A minibinder for the putative N-acetyltransferase YjaB

This site on YjaB, a putative N-acetyltransferase from Gimesia, sets oily side chains beside charged groups and exposed backbone. A binder has to cover the oily surface while finding partners for any polar groups it cuts off from water.

The target sequence is: MSSLNQISVVTAADHDRVLLVWEAAVRATHDFLLPDEIAALKPLVRQSCFQGMPLFCLRNAEGQVVAFSGIETPKLEALFVHPDWCGQGLGRGLVEHAIGDQGVCLVDVNEQNEQALGFYLHLGFEVAHRSDVDGFGKPYPLLHLKLPDQ

The starting design, a minibinder of 93 residues, is: MRALSDLSREELNELFEEQLRFARKTDKDAALEEAERLERRFGVRVIVIDTDEGPVLLFAFGPEEDFDEGYRENARQFREFLRENGYSFLLSV

Modelled complex:
């Protein structure tokens, strides 16, 4: 049975599938990276990005993860939807779960990522603070978004 | 050896950029050589984790009985580095 409306916890048995979703999503949105470059980052992402952080997911009818979030309350740290499942409200469902069930009220978005910014603003987040950051002579300003009380 | 918390923001950024750069083209012998180079340059302990997908360099600080906390702090700092330096797509797309 499809679990598209029921969020569950990612377990160790899901990790390979989670990384497959991650890889597919990154490849779909960053086509300037070669597939081998994305695949080479996979062990670093597994060991350094997602380690020690609770992950939650939505599953297809076969029980496979098709979207997941990473949460370190009160902050949403990661959000991915497999490209074959985009446009069906899965990202919104994961964020609504993060807010309602996990106490999330913070998310950071790069200012240059207009699609993600629009997504979180539509969900009710507001820009609370902007940080200038220095990335080897190219600034990547962060917008620190906060969900207003209630 | 220095703790991760003793590094400046600039030193942390440089260390994580080397980690990211290394992840793309490595075997285990190259990982051990890079770990020694980073330890000499930054004065931090560098651990090589041998995974099925290849070696990973991790920066773990603090006593060995607190390895889980040191590992979690490394992950937290690495995520912040990714967002501040144009790699946020690895976390949210």
């Amino acid at each position: 049975m499809s679990s598209l409306n029921q969020i569950s916890v990612v377990t160790a048995a899901d990790h390979d599938r989670v990384l497959l979703v991650w890889e597919a999503a990154v490849r779909a949105t960053h086509d300037f990276l070669l597939p081998d470059e994305i695949a080479a980052l996979k062990p670093l992402v597994r060991q350094s990005c997602f380690q020690g952080m609770p992950l939650f997911c939505l599953r297809n009818a076969e029980g496979q993860v098709v979207a997941f979030s990473g949460i370190e309350t009160p902050k949403l740290e990661a959000l991915f939807v497999h490209p074959d499942w985009c446009g069906q409200g899965l990202g919104r469902g994961l964020v609504e779960h993060a807010i309602g069930d996990q106490g999330v009220c913070l998310v950071d978005v790069n200012e240059q990522n207009e699609q993600a910014l629009g997504f979180y603003l539509h969900l009710g987040f507001e820009v609370a603070h902007r940080s200038d950051v220095d990335g080897f002579g190219k600034p990547y300003p962060l917008l620190h978004l906060k969900l207003p009380d209630q | 050896m220095r703790a991760l918390s003793d590094l400046s923001r600039e030193e942390l950024n440089e260390l994580f950029e080397e980690q990211l750069r290394f992840a793309r083209k490595t075997d285990k012998d190259a990982a051990l050589e890079e770990a020694e180079r980073l330890e000499r340059r930054f004065g931090v302990r560098v651990i090589v984790i041998d995974t099925d997908e290849g070696p990973v360099l991790l920066f773990a600080f603090g006593p060995e009985e607190d390895f889980d906390e040191g590992y979690r702090e490394n992950a937290r700092q690495f995520r912040e580095f990714l967002r501040e330096n144009g790699y946020s797509f690895l976390l949210s797309v």

Nothing here is measured: the structures are predicted, and each effect reflects a computed assessment of the modelled interface. Every swap is in the binder, and each mutant is made from and compared with the incumbent, the best design so far.

The first mutant, E17Q with L82F, is computed to be about neutral, so the starting design stays. The binder's Glu17 rests against the target's Phe136, whereas Gln17 has no lasting contact. Phe82 settles onto the target's Cys49, which the smaller leucine only brushes. Gains and losses may cancel, or neither contact may matter much.

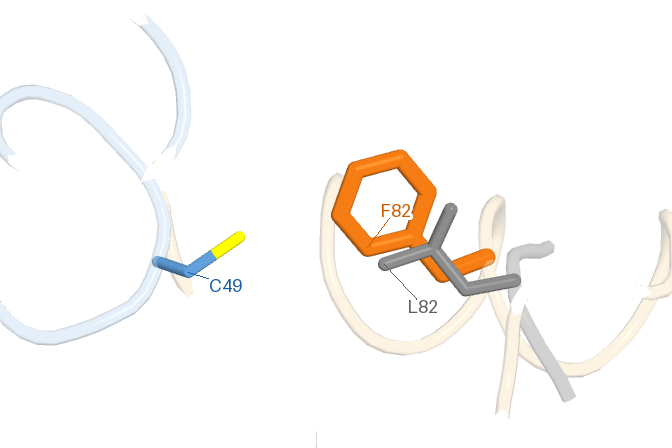
L82F beside the target's Cys49, with the old side chain in gray, the new one in orange and the target in blue. These views use one predicted model apiece and draw its polar contacts as dashes; the text goes by what most predictions agree on, which may be fewer bonds.

R76G with N85Q is expected to hurt badly. In the incumbent, Arg76 forms a salt bridge with the target's Glu72, and Asn85 skims the target's loop around Phe136. The mutant cannot be placed reliably, so there are no new contacts to read. Glycine removes the charge and may loosen the binder's third helix, though either swap could be responsible.

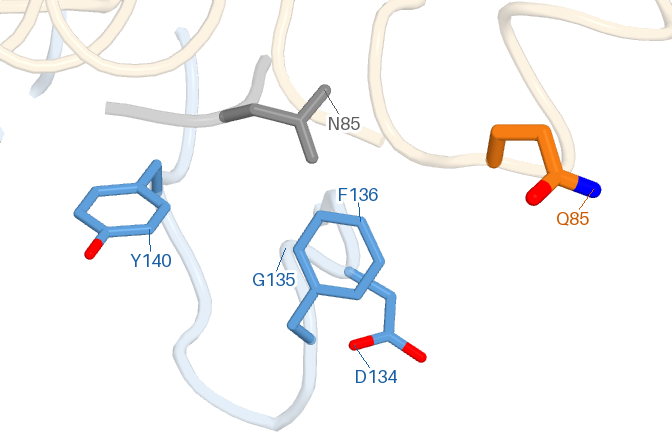
N85Q, laid onto the incumbent's pose, with target residues Asp134, Gly135, Phe136 and Tyr140.

Combining E17S and N85E gives a far poorer predicted binder, with no dependable placement. The first mutant gives up the contact between Glu17 and the target's Phe136 at no net cost, which turns suspicion toward Glu85. A carboxylate there might be repelled by the target's Asp134, although serine could also weaken the binder's first helix.

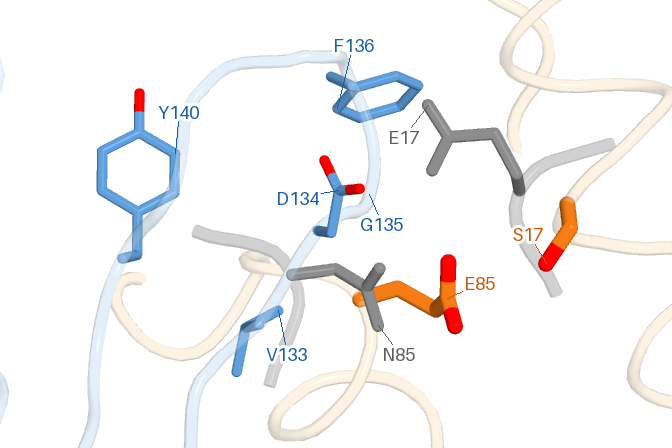
N85E and E17S with the target's Val133, Asp134, Phe136 and Tyr140.

E17Y with R83K is computed to be strongly unfavorable. The incumbent's Arg83 engages both the carboxylate and the backbone of the target's Glu77 and lies against its Leu142; the mutant's pose is uncertain. Lysine keeps the charge but lacks arginine's broad fan of hydrogen-bond donors. That may be the trouble, but the bulky Tyr17 cannot be cleared.

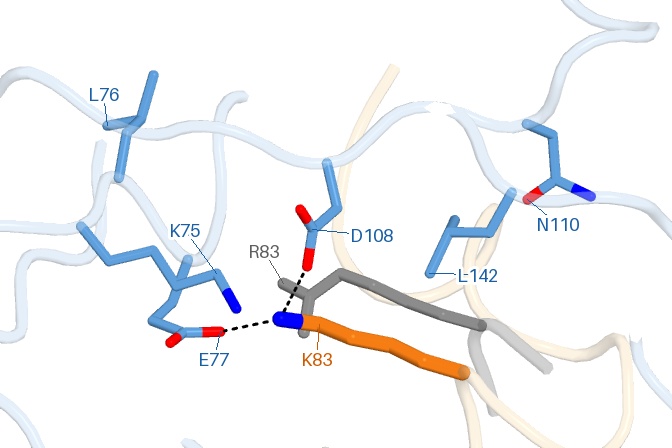
R83K among target residues Lys75, Glu77, Asp108, Asn110 and Leu142.

The mutant carrying A23I, A75K and L91N is a much poorer predicted binder, and its position on the target is unresolved. In the incumbent, Ala23 meets the target's Leu44 and Ala75 grazes its Ser48, so larger residues may crowd both spots. The binder's Leu91 covers the target's Cys49 and hydrogen-bonds, backbone to backbone, with its Leu79. Polar asparagine is plausibly a poor substitute in that packing.

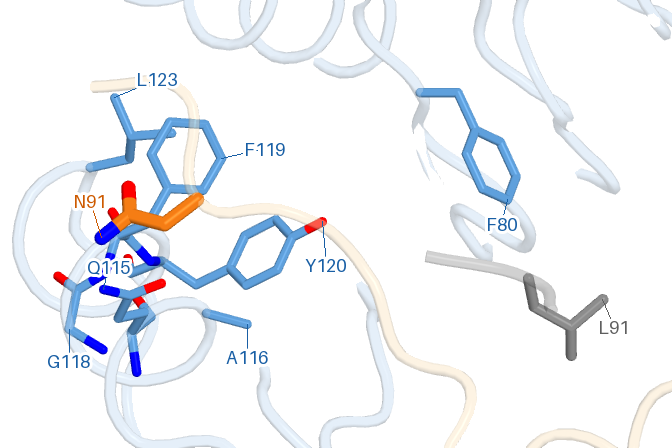
L91N, superposed on the incumbent's pose, with target residues including Phe80, Phe119, Tyr120 and Leu123.

Q19A together with Y71A is expected to hurt. Ala19 no longer reaches the target's Leu44. The binder's Tyr71 hydrogen-bonds to the side chain and backbone of the target's Gln47 and leans on its Gln51, while Ala71 keeps only a faint touch on Gln51. Both swaps strip away contacts, and the cost cannot be divided between them.

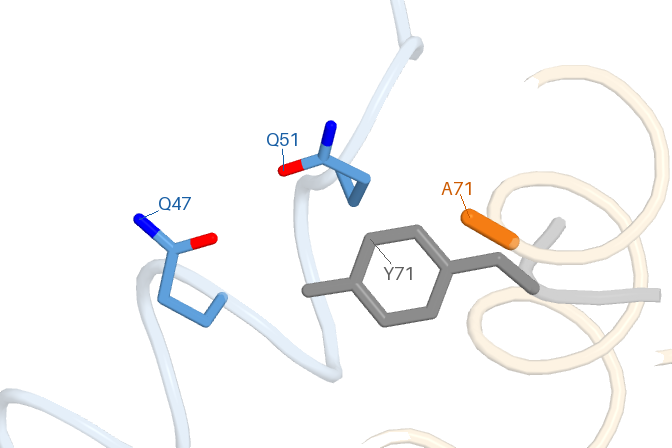
Y71A next to the target's Gln47 and Gln51.

With Q19H and R83P, the change is computed to be very unfavorable. No trustworthy pose shows whether His19 still meets the target's Leu44. Proline cannot reproduce the bonds from Arg83 to the target's Glu77, and it lacks the amide hydrogen that a helix relies on, making it the likelier culprit.

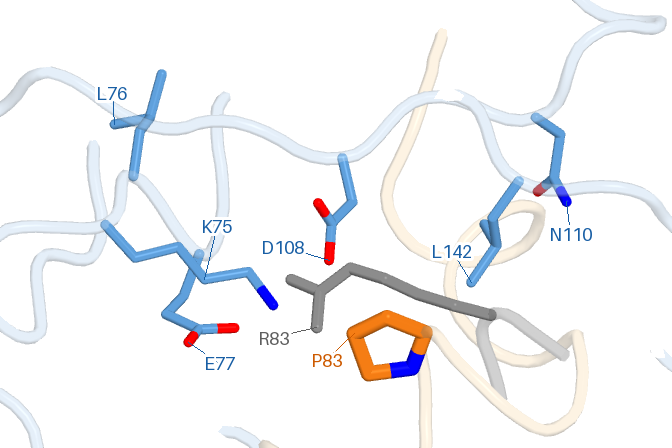
R83P, laid onto the incumbent's pose, with the target's Lys75, Glu77, Asp108, Asn110 and Leu142.

N13G plus R79Y yields a far poorer predicted binder. Binder position 13 is marginal to the interface before and after. Arg79, however, forms salt bridges with the target's Glu72 and Glu77. Tyr79 keeps a hydrogen bond to the backbone of the target's Cys49 and lies against that residue and Met53, but offers the acids no charge. Packing seems a poor trade for charge here, though glycine in the first helix may add to the loss.

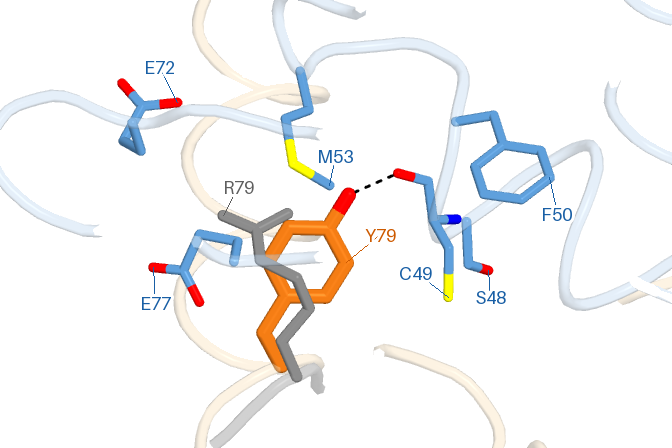
R79Y with target residues Cys49, Met53, Glu72 and Glu77.

Together, E17V, L20W and V56N are expected to hurt severely, and no convincing pose emerges. The incumbent's Val56 sits against the target's Pro43, Leu44 and Gln47, a partly oily surface that asparagine should suit less well. Leu20 just reaches the target's Leu41 and Leu44, where tryptophan may be too large. Val17 also replaces the glutamate beside the target's Phe136, so the cause remains open.

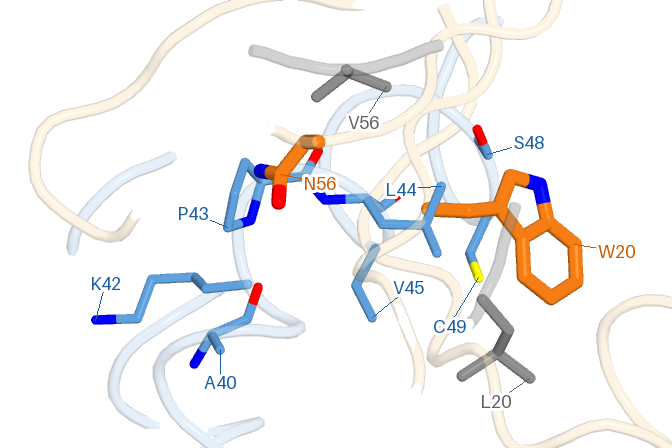
V56N and L20W, overlaid on the incumbent's pose, with target residues including Ala40, Pro43, Leu44 and Ser48.

R24G with A75S is computed to be favorable, and this mutant becomes the incumbent. Arg24 only brushes the target's Ala40 and Leu41, whereas Gly24 makes a backbone-to-backbone hydrogen bond with Ala40, perhaps because glycine lets the loop turn more freely. Ser75 adds a small hydroxyl and gains a hydrogen bond to the backbone of the target's Ser48. The binder's Arg83 also picks up a salt bridge to the target's Asp108. Either swap, or both, could account for the gain.

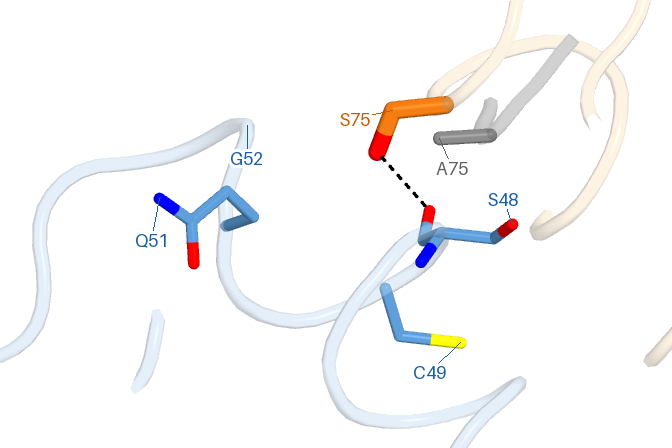
A75S with the target's Ser48, Cys49, Gln51 and Gly52.

Adding P55I, E64D and N74Y gives a better predicted binder, and all three swaps are carried forward. Tyr74 lies against the target's Ser48 and hydrogen-bonds to it, where asparagine scarcely makes contact. Binder positions 55 and 64 have no persistent contact in either form, so the tyrosine is the most direct explanation. Still, the binder's Leu20 and Ala23 gain packing against the target's Leu44, and the other swaps might act indirectly.

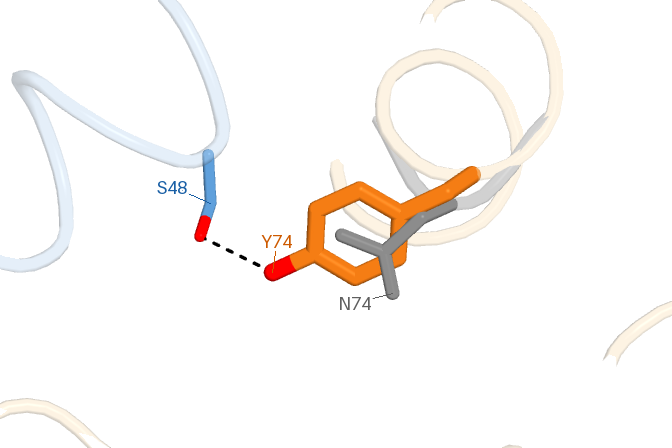
N74Y beside the target's Ser48.

Against this new incumbent, T26N, E53D and D68E are computed to be unfavorable. The binder's Glu53 forms salt bridges with the target's Lys42 and Arg46. Asp53, a methylene shorter, keeps Arg46 and the contact with the target's Pro43 but loses Lys42. The other two positions make no steady contact before or after, so lost reach is the simplest reading.

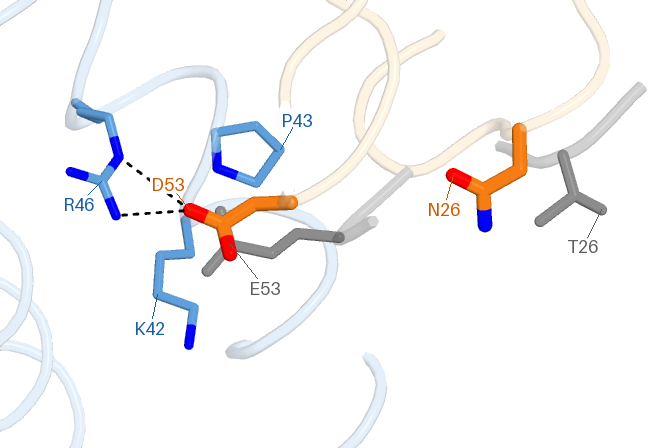
E53D and T26N with target residues Lys42, Pro43 and Arg46.

The combination of R76E, L82V and V93A is expected to hurt a great deal. Glu76 puts a negative charge beside the target's Glu72, where arginine makes a salt bridge. Val82 gives up a slight touch on the target's Cys49. Ala93 loses the target's Val26 but retains its Ala25, Thr29 and Phe80. The charge reversal looks the most damaging, though it is not isolated.

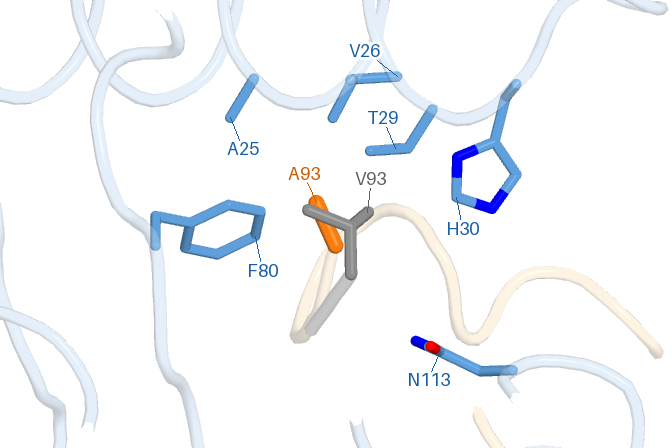
V93A with the target's Ala25, Val26, Thr29, Phe80 and Asn113.

R76K, G86K and V93G make a poorer predicted binder. Lys76, though positive, does not hold the bridge to the target's Glu72, and Gly93 surrenders valine's packing in the target's pocket around Ala25 and Phe80. Lys86 gains contact with the target's Gly135 and Phe136, apparently too little to compensate. Binder position 93 is cut back further than in the previous mutant, yet the penalty is smaller, which supports blaming Glu76 there.

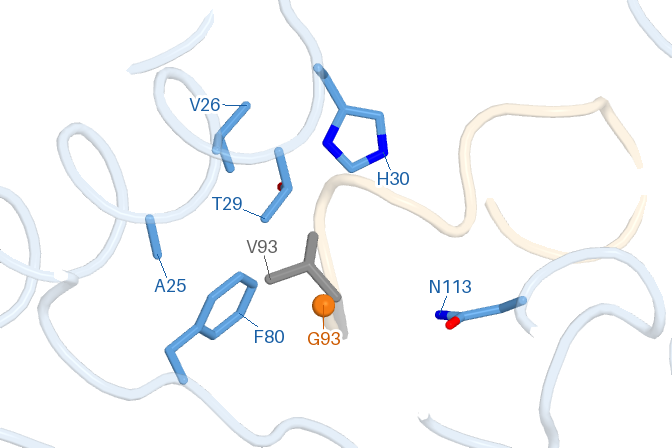
V93G with target residues Ala25, Val26, Thr29, Phe80 and Asn113.

R79N, E84Q and L91R are computed to be highly unfavorable. Asn79 loses the salt bridges to the target's Glu72 and Glu77, and Arg91 loses both the packing against its Cys49 and the backbone bond to its Leu79. Binder position 84 stays peripheral. The whole pose shifts and the binder's Leu90 leaves the target's Trp22, as might follow from disturbing a charged anchor and an oily one together.

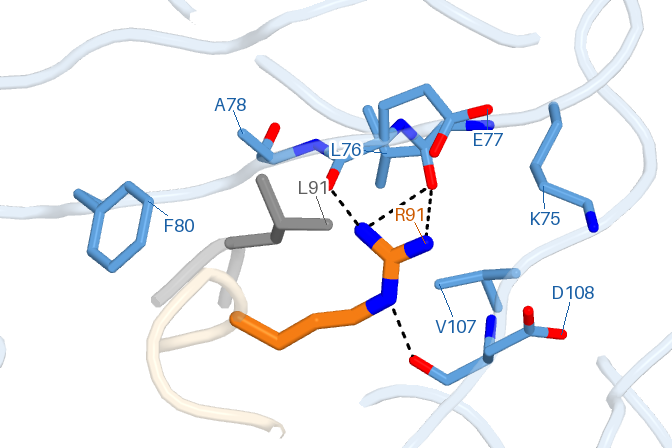
L91R with target residues including Lys75, Glu77, Phe80 and Asp108.

The best design is therefore the one carrying R24G, P55I, E64D, N74Y and A75S. It is a far better predicted binder than the start, with a confidently modelled interface.

Its sequence is: MRALSDLSREELNELFEEQLRFAGKTDKDAALEEAERLERRFGVRVIVIDTDEGIVLLFAFGPDEDFDEGYREYSRQFREFLRENGYSFLLSV

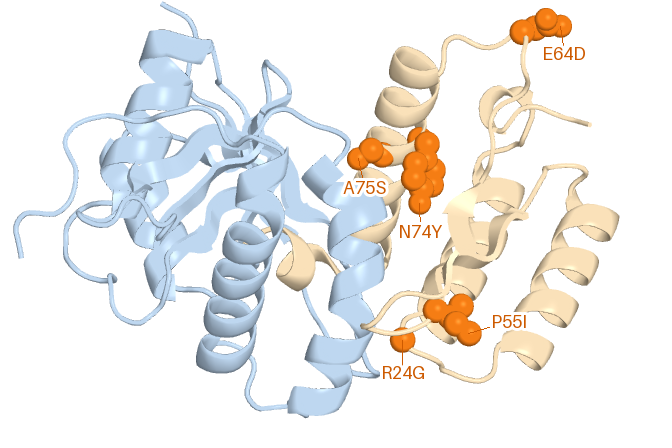
The final complex, with the target in pale blue, the binder in pale orange and the side chains that differ from the start as orange spheres.

Because the swaps come in groups, the preferences of single positions are inferences. The predictions favor arginines at binder positions 76, 79 and 83, facing the target's acidic Glu72, Glu77 and Asp108; even mutants with lysine at 76 or 83 fare worse. They favor nonpolar side chains at the binder's end, with Leu90 on the target's Trp22, Leu91 on its Cys49 and Val93 in the pocket by its Phe80, and likewise Val56 over the target's Pro43 and Leu44.

Along the target's stretch from Ala40 to Gln51, the favored binder has glycine at 24 and serine at 75 to bond with backbone, tyrosines at 71 and 74 to pack and hydrogen-bond, and a glutamate at 53 long enough to reach the target's Lys42 and Arg46. The predictions argue against an acid facing the target's Glu72, polar or charged residues at binder positions 56 and 91, trimming the binder's Tyr71 or Val93, and putting glycine or proline into its contact helices.